Designing an antibody against a bacterial glutaredoxin

Our target is a glutaredoxin, a small redox protein, from the bacterial phylum Pseudomonadota.

Target sequence: MSADVAPRLTLYSRSYCHLCDEMIAGLRELQAANRFEFEIIDVDRDPAFEQLYGEKVPVLAYGGRELCHYFLDRAALTALLAEIR

The site we are looking at combines a short loop with nearby helices, and it is rich in charged side chains. Our binder is an antibody Fv, the paired variable domains of a heavy and a light chain.

Starting design: VH: QVQLVESGGGVVRPGRSLRLSCAASGFTFSDYLMNWVRQAPGKGLEWVAYISDGSIVTYYRDSVKGRFTISRDDSKNTLYLQMNSLRTEDTAVYYCARGPPANEYDIPSEYGIDVWGLGTTVTVSS VL: DIVMTQSPLSLSVTPGEPASISCRSSQSLLRSNGNNKLDWYLQKPGHSPQLLIYLASNRFSGVPDRFSGSGSGTEYTLKISRVEAEDVGVYYCMQSRRMPLTFGQGTKLEIK

Predicted starting complex, target first:
């Protein structure tokens, strides 16, 4: 990871999903003090993602590696961000 | 005991605005996804919009995007629908509709809507 | 959008006799966890809709056991084993598999 480009995480998510919305809120909170971006992928728009993640959403990942699912692991995210500097 | 009561409907000309309110009682409003569903005279049910708990996410049917805004005030246990640029095809009874509660593991929820309000009538005519 | 198609659109039933209402979806409502995201509602004359059946086959709290739901994928059925006068109204299926939420056209149930 280049120091000039903010890390970009992936959030596998779906609409009409309480836990998904809570993880989004937590990620936005952490962005206030931590330098990263995240993209949201709607698993219901891709059968492969639905099969892989549909019963685990929300799933937060970086570089194909899952960091956490269901609940935001703030410590794991901060550790990852420190690691990939 | 769970109750949803809509208000703010009325008769207006095309191009005008109305704001609907839905007063919730008998449950922890802030824990629930909330919806608006409408029913044109003599017609079936049509979903309009939803808002997540915490107002994090909103979603609208295509025909109302850019004209309608769903919002909530959890301190007042109230759901809102701001309807701008009203058209004759928006004429309907509008229902406040409760979505699934927050839970630890069950996403998506078991059912889409379990509690419906009494409805408020919006008539858009020249 | 997933299109929901009900049949019949109108049904006239002698009290005590069974009734059957079909609902078809343009796409499968089955989730990978085995749940079919299909609910049934009843709207009695002059009233708001009320939930009867969720996830295709589960009766909601307080719903009489003469109501049952079945089906999977794209085909679903609501059955009333013995129709009573209080069952009069319009029945709707609704899918929550994909946004936007969509309803069938409704089936009006009347007593002969």
């Amino acid at each position: 990871m280049s120091a000039d480009v903010a890390p970009r995480l992936t959030l596998y998510s779906r609409s009409y999903c309480h836990l998904c919305d809570e993880m989004i809120a937590g990620l936005r909170e952490l962005q206030a003090a931590n330098r990263f971006e995240f993209e949201i992928i709607d698993v219901d728009r891709d059968p492969a993602f639905e099969q892989l993640y549909g019963e685990k959403v929300p799933v937060l990942a970086y570089g194909g590696r899952e960091l956490c699912h269901y609940f935001l692991d703030r410590a794991a995210l901060t550790a990852l961000l420190a690691e990939i500097r | 005991q769970v109750q949803l009561v809509e208000s703010g409907g009325g008769v207006v000309r095309p191009g005008r605005s109305l704001r609907l309110s839905c007063a919730a009682s008998g449950f922890t409003f802030s824990d629930y996804l909330m919806n608006w569903v409408r029913q044109a005279p003599g017609k079936g049910l049509e979903w309009v919009a939803y808002i997540s708990d915490g107002s994090i996410v909103t979603y609208y049917r295509d025909s109302v995007k850019g004209r309608f805004t769903i919002s909530r005030d959890d301190s007042k246990n109230t759901l809102y629908l701001q309807m701008n640029s009203l058209r004759t095809e928006d004429t309907a009874v509008y229902y406040c509709a409760r979505g699934p509660p927050a839970n630890e593991y069950d996403i998506p929820s078991e059912y889409g809507i379990d509690v419906w309000g009494l409805g408020t009538t919006v008539t858009v005519s020249s | 959008d997933i299109v929901m198609t009900q049949s019949p659109l109108s049904l006239s039933v002698t009290p005590g006799e069974p009734a059957s209402i079909s609902c078809r979806s343009s796409q499968s409502l089955l989730r990978s966890n085995g749940n079919n995201k299909l609910d049934w509602y009843l709207q009695k004359p002059g009233h708001s809709p009320q939930l009867l059946i969720y996830l295709a086959s589960n009766r909601f709290s307080g719903v009489p056991d003469r109501f049952s739901g079945s089906g999977s994928g794209t085909e679903y059925t609501l059955k009333i084993s013995r129709v009573e006068a209080e069952d009069v109204g319009v029945y709707y299926c609704m899918q929550s598999r994909r946004m936007p939420l969509t309803f069938g056209q409704g089936t009006k149930l009347e007593i002969k």

The target's loop contributes Arg14, Ser15 and Tyr16, and the helical residues include His18, Asp21, Glu22, Asp44, Arg45, Glu50 and Glu55. Numbering runs sequentially along each chain, without a standard antibody scheme. Every structure and binding effect we discuss is inferred by computation, and none is measured.

Each round mutates the running best. At first that is the starting design, which cannot be placed on the target with confidence.

Round 1. We begin with valine in place of heavy-chain Tyr105, in CDR-H3, and the predicted effect on binding is a wash. A large aromatic side chain becomes a small branched one, but neither version has a reliable pose, so we have no contacts to compare. We keep the starting design.

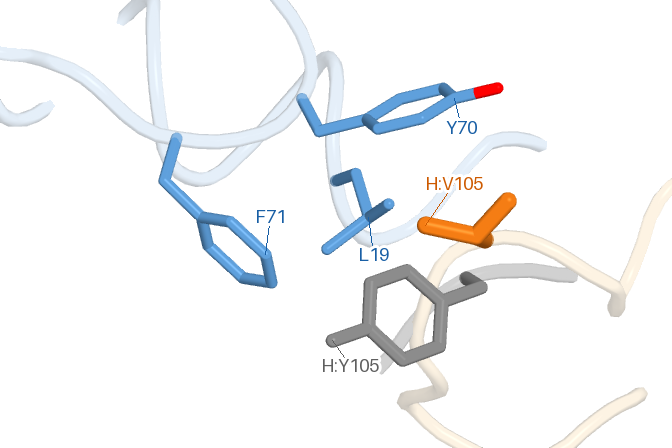
Valine in place of heavy-chain Tyr105, with the old side chain in gray, the new one in orange, and target Leu19, Tyr70 and Phe71 in blue. Here and below, any dashes link polar atoms that lie close in one sampled model; only those that persist from model to model count as bonds in the text.

Round 2. After two mutations, lysine in place of heavy-chain Tyr50 in CDR-H2 and tyrosine in place of light-chain Arg31 in CDR-L1, predicted affinity is reduced. One position trades a ring for a positive charge, and the other does the reverse. The pose remains uncertain, we cannot tell which mutation is responsible, and both are dropped.

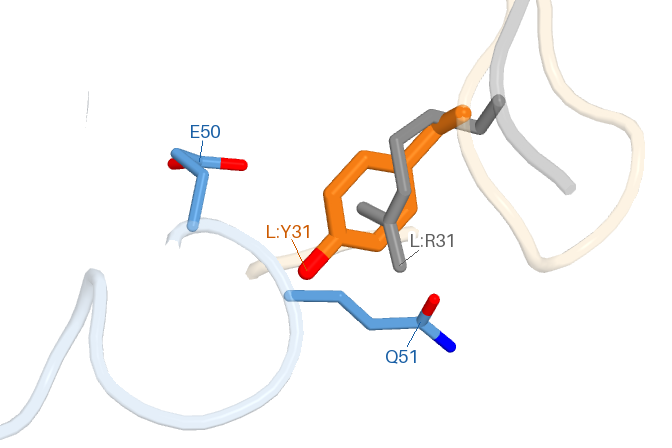
Tyrosine in place of light-chain Arg31, with target Glu50 and Gln51, and the old binder laid onto the new pose.

Round 3. With methionine in place of heavy-chain Gly99, in CDR-H3, the computed affinity declines. Glycine allows backbone shapes that other residues resist, so methionine may disturb the loop, though we have no dependable contacts to check that against. Glycine stays.

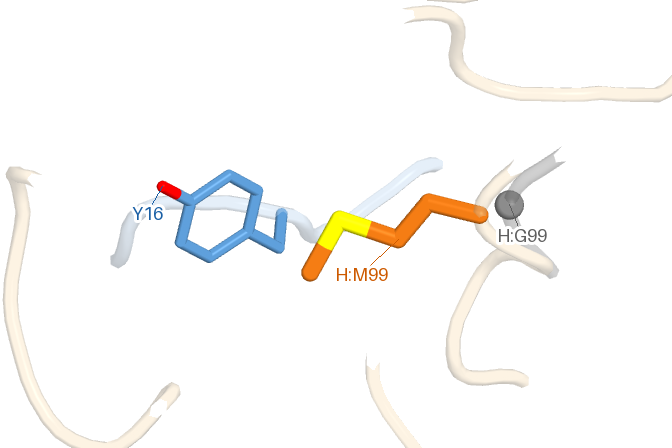
Methionine in place of heavy-chain Gly99, with target Tyr16.

Round 4. With valine in place of heavy-chain Ile107, also in CDR-H3, the design is predicted to bind much as before. The side chain loses a carbon and remains branched and hydrophobic. There is still no trustworthy pose, and the starting design remains the running best.

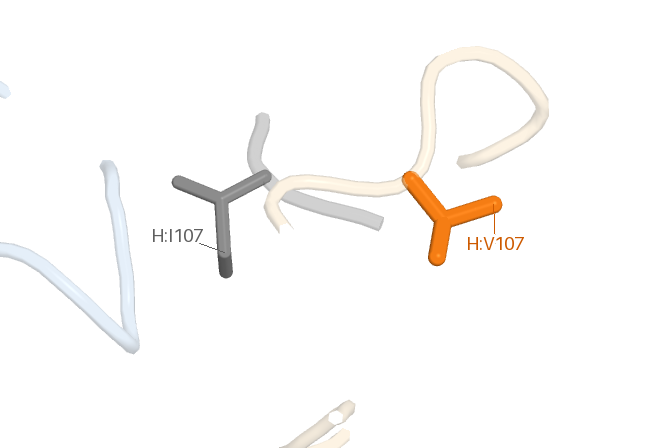
Valine in place of heavy-chain Ile107, with the old binder laid onto the new pose and no target residue near enough to draw.

Round 5. Now take tyrosine in place of heavy-chain Asn103 in CDR-H3, together with tyrosine in place of light-chain Arg97 in CDR-L3. Predicted affinity rises sharply relative to the running best, and a credible pose appears. Light-chain Tyr97 rests against target Asp44, while heavy-chain Tyr103 only grazes target His18. These modest contacts hardly explain so large a gain, and this round cannot divide the credit. We carry both mutations forward.

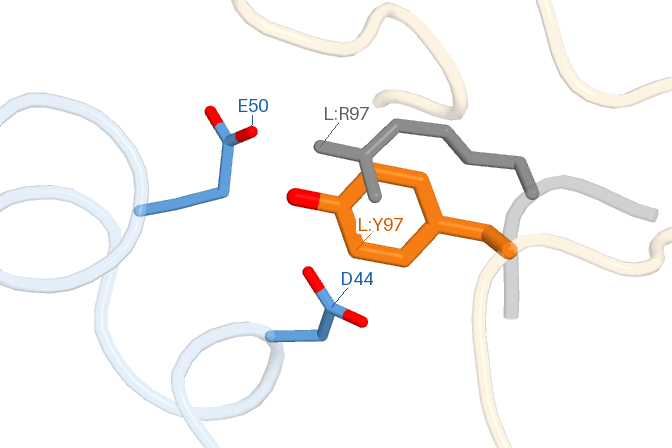
Tyrosine in place of light-chain Arg97, with target Asp44 and Glu50.

Round 6. Lysine in place of light-chain Arg98, in CDR-L3, is predicted to impair binding severely. The arginine hydrogen-bonds to the backbone of target Asp44 and lies against both that residue and target Arg45, despite the latter's like charge. With lysine, the pose becomes uncertain. Since both side chains are positive, we infer that arginine's flat, hydrogen-bonding guanidinium group matters more than charge alone. We keep it.

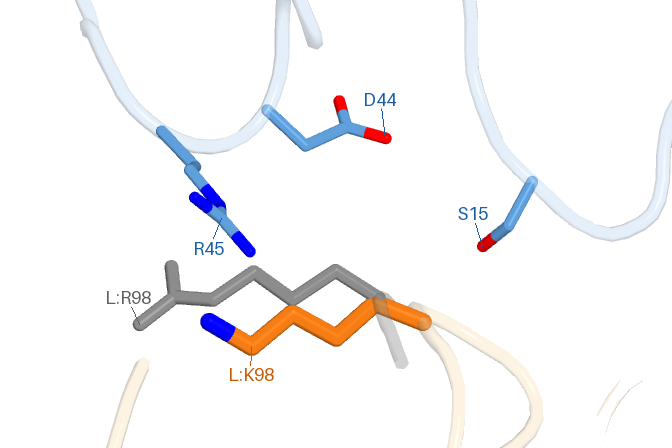
Lysine in place of light-chain Arg98, with target Ser15, Asp44 and Arg45.

Round 7. After we put phenylalanine in place of heavy-chain Ile113, in CDR-H3, modelled affinity is greatly reduced. The isoleucine has no consistent contact with the target, yet the variant can no longer be placed reliably. Direct contacts don't explain this; perhaps the larger ring upsets packing within the antibody. The mutation is dropped.

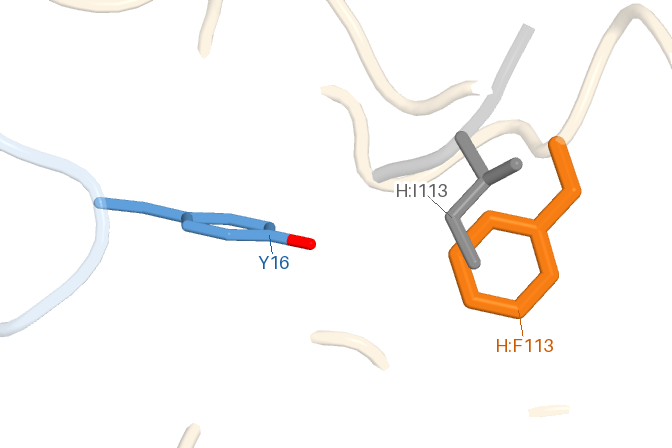
Phenylalanine in place of heavy-chain Ile113, with target Tyr16.

Round 8. Next door, with phenylalanine in place of heavy-chain Gly112, the predicted affinity holds about steady. Glycine's backbone hydrogen bond to target Tyr16 gives way to packing against the same tyrosine. Elsewhere, light-chain Arg31 stops leaning on target Arg14. The gains and losses may roughly cancel, and the running best keeps its glycine.

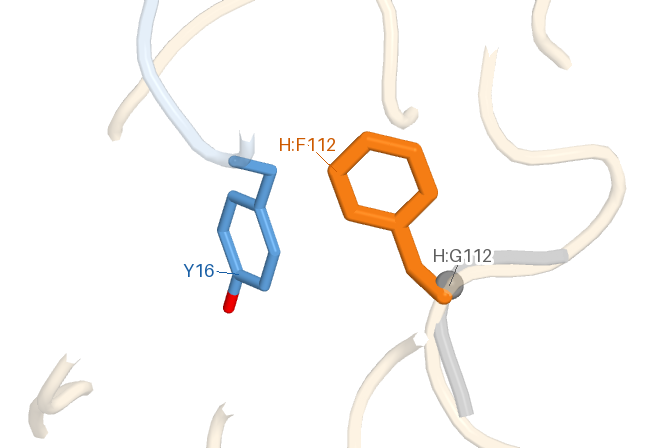
Phenylalanine in place of heavy-chain Gly112, with target Tyr16.

Round 9. With leucine in place of both heavy-chain Ala102 in CDR-H3 and light-chain Ser32 in CDR-L1, the design is expected to bind far worse. Beforehand, the alanine sits against target His18, and the serine has backbone and side-chain hydrogen bonds with target Glu50. Afterwards, there is no convincing pose. Leucine cannot replace serine's hydroxyl and might crowd either position, but we can't separate the effects. Neither mutation is kept.

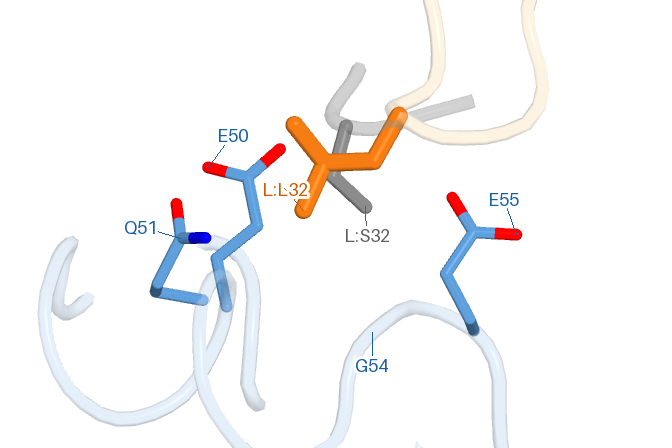
Leucine in place of light-chain Ser32, with target Glu50, Gln51, Gly54 and Glu55.

Round 10. For threonine in place of heavy-chain Asp53, in CDR-H2, computed affinity rises above that of the running best. The aspartate hydrogen-bonds to target His18, but it also holds a negative charge close to target Asp21 and Glu22. Neutral threonine just brushes the histidine, and heavy-chain Tyr105 gains packing against target Leu19. Relief of the repulsion plausibly outweighs the lost hydrogen bond. Threonine goes forward.

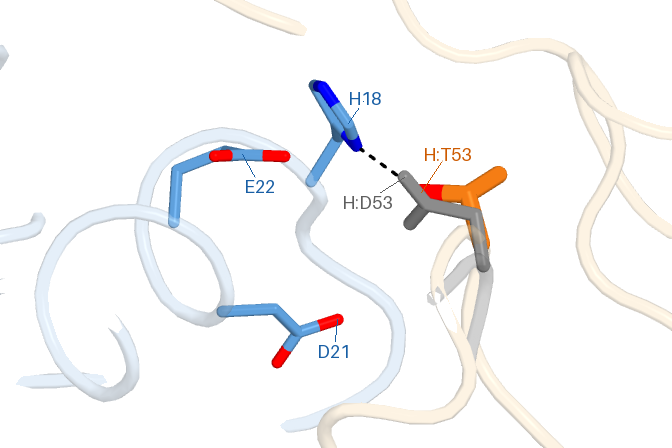
Threonine in place of heavy-chain Asp53, with target His18, Asp21 and Glu22.

Round 11. Arginine in place of light-chain Tyr97 restores the starting residue, and the prediction is roughly a wash. Where tyrosine rests on target Asp44, arginine forms salt bridges with target Asp44 and Glu50, but also approaches the positive target Arg14. Light-chain Arg31 switches its salt bridge from target Asp44 to Glu55, and light-chain Leu101 gains contact with target Tyr16. So Tyr97 seems dispensable in this background, which hints that heavy-chain Tyr103 matters more to the gain in round 5. The running best retains both tyrosines.

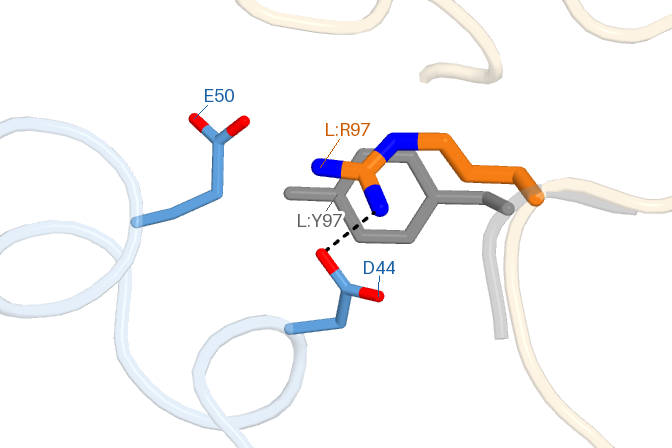
Arginine in place of light-chain Tyr97, with target Asp44 and Glu50.

Round 12. With proline in place of heavy-chain Thr53, predicted affinity is essentially unchanged. Threonine's glancing contact with target His18 disappears, and proline makes no lasting contact of its own. That supports our reading of round 10: the benefit probably comes from removing the negative charge. We stay with threonine.

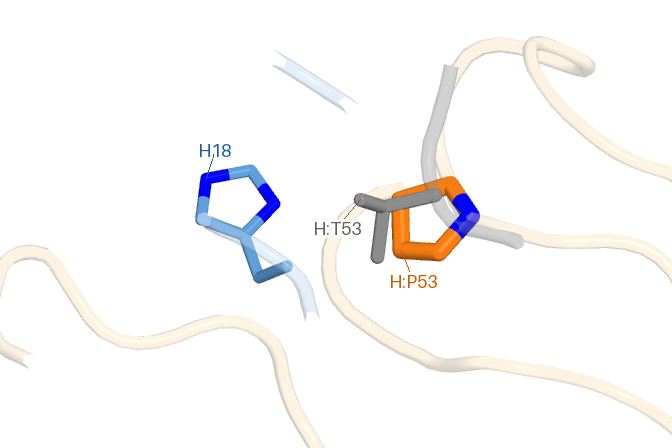
Proline in place of heavy-chain Thr53, with target His18.

Round 13. For asparagine in place of heavy-chain Ala102, the modelled affinity improves. Asparagine preserves alanine's packing against target His18 and adds a backbone hydrogen bond to it, while light-chain Leu101 settles against target Tyr16. Because the new bond involves the backbone, asparagine may help by favoring a loop shape that fits the histidine. This becomes the running best.

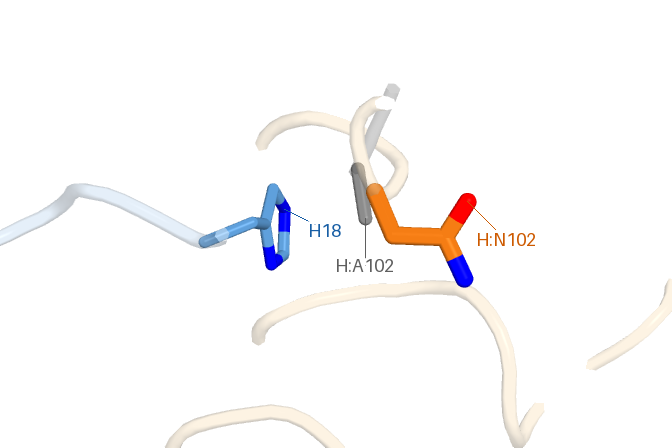
Asparagine in place of heavy-chain Ala102, with target His18.

Round 14. With tryptophan in place of light-chain Arg31, the design is predicted to bind much worse. Both residues lie against target Arg14. Tryptophan removes the like-charge pairing there, but gives up the salt bridge with target Asp44, and light-chain Met99 loses its backbone hydrogen bond to target Arg45. Heavy-chain Leu33, Tyr105 and Ile107 gain packing against target His18, Phe71 and Tyr70, respectively, which apparently cannot make up for the polar losses. Arginine stays.

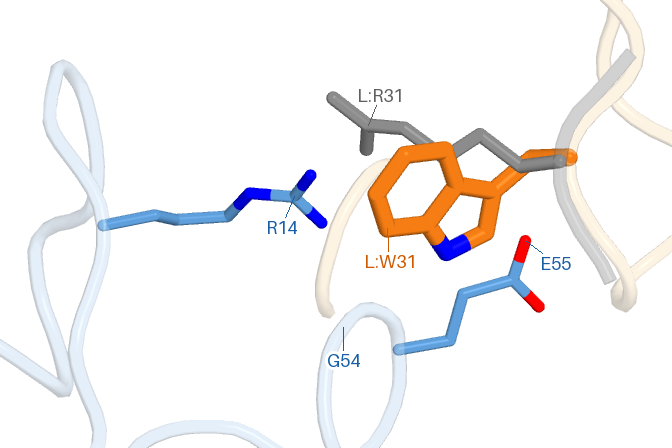
Tryptophan in place of light-chain Arg31, with target Arg14, Gly54 and Glu55, and the old binder laid onto the new pose.

Round 15. For tyrosine in place of heavy-chain Asn35, in CDR-H1, computed affinity falls far below that of the running best. The asparagine nestles against target Tyr16 and hydrogen-bonds to it, whereas the variant has no reliable pose. A likely reason is that the bulky ring takes up room the target's own tyrosine needs. We keep asparagine.

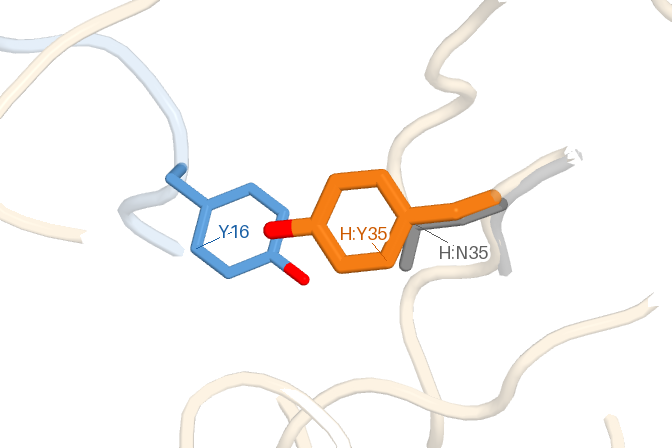
Tyrosine in place of heavy-chain Asn35, with target Tyr16, and the variant laid onto the earlier design's pose.

Round 16. Methionine in place of heavy-chain Tyr50 and leucine in place of heavy-chain Tyr59, both in CDR-H2, bring a large predicted impairment. Methionine still presses against target Tyr16 but lacks the hydrogen bond that Tyr50 makes to its backbone, and the pose shifts. Heavy-chain position 59 only skims target Ser15 with either residue. The lost bond is a reasonable suspect, although neither mutation is tested alone. Both are dropped.

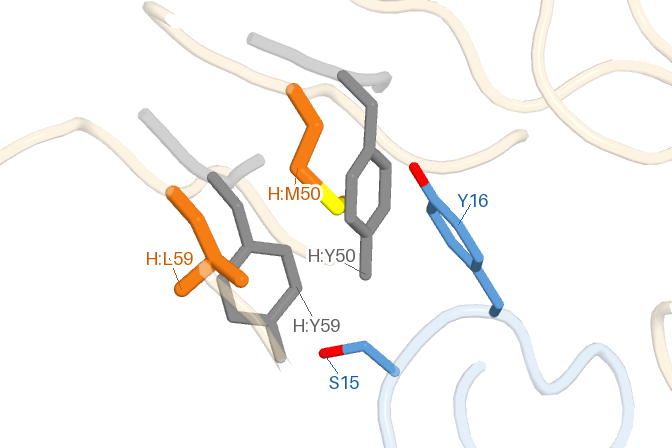
Methionine in place of heavy-chain Tyr50 and leucine in place of heavy-chain Tyr59, with target Ser15 and Tyr16.

Round 17. After we put valine in place of heavy-chain Pro100, in CDR-H3, predicted affinity is greatly reduced. Valine keeps the packing against target Tyr16, but proline's backbone hydrogen bond to target His18 is gone. The binder moves, also losing the hydrogen bonds from heavy-chain Tyr50 to target Tyr16 and from heavy-chain Asn102 to target His18. Proline's rigid ring probably holds the loop in a shape that supports these bonds, and it stays.

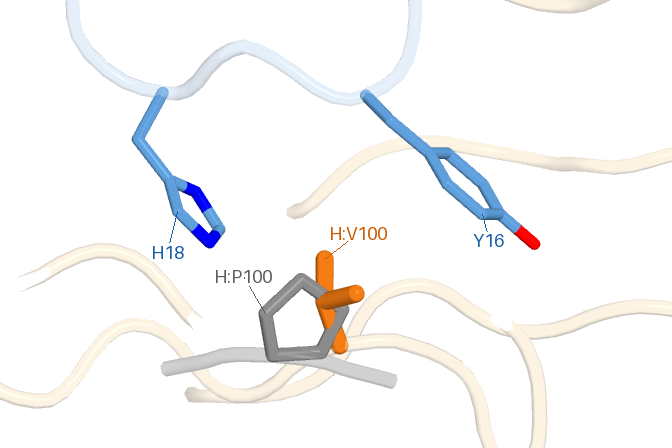
Valine in place of heavy-chain Pro100, with target Tyr16 and His18.

The best design overall is therefore the one from round 13. Its heavy chain carries threonine in place of Asp53, asparagine in place of Ala102 and tyrosine in place of Asn103, and its light chain carries tyrosine in place of Arg97. It is predicted to bind far better than the starting design, with moderate confidence in the modelled interface.

Final design: VH: QVQLVESGGGVVRPGRSLRLSCAASGFTFSDYLMNWVRQAPGKGLEWVAYISTGSIVTYYRDSVKGRFTISRDDSKNTLYLQMNSLRTEDTAVYYCARGPPNYEYDIPSEYGIDVWGLGTTVTVSS VL: DIVMTQSPLSLSVTPGEPASISCRSSQSLLRSNGNNKLDWYLQKPGHSPQLLIYLASNRFSGVPDRFSGSGSGTEYTLKISRVEAEDVGVYYCMQSYRMPLTFGQGTKLEIK

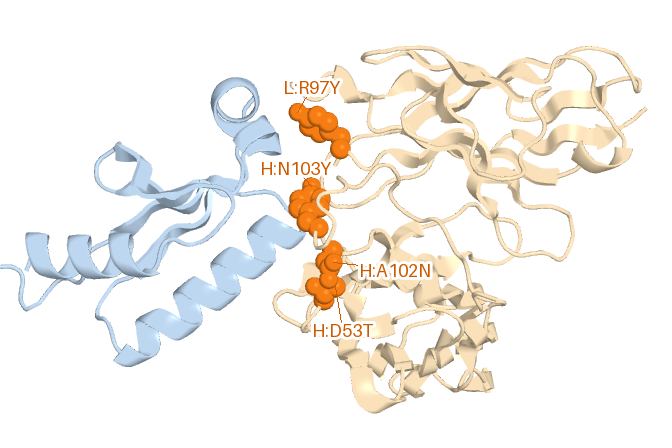
The whole final complex, with the target in pale blue, the binder in pale orange, and the side chains that differ from the start as orange spheres.

So what does this target want from a binder? The predictions favor a close, hydrogen-bonded fit around target Tyr16 and His18. That means a compact polar asparagine at heavy-chain 35, a rigid proline at heavy-chain 100, asparagine over alanine at heavy-chain 102, and probably tyrosine at heavy-chain 50 and 103, though neither is changed alone. Beside target Asp21 and Glu22, they favor a neutral residue at heavy-chain 53, where threonine and proline do about equally well. Heavy-chain Ile56 lies along that same target helix but is untested.

On the light chain, the predictions favor arginine at 98, against target Asp44 and Arg45, and arginine at 31, within reach of an acidic partner. The hydrogen bonding of light-chain Ser32 to target Glu50 also looks worth keeping, while light-chain 97 accepts tyrosine or arginine.

What they disfavor is negative charge beside the target's acids, large rings at heavy-chain 35 and 113 or light-chain 31, and even the conservative lysine at light-chain 98. In these models, trading a hydrogen bond or salt bridge for aromatic packing at best breaks even.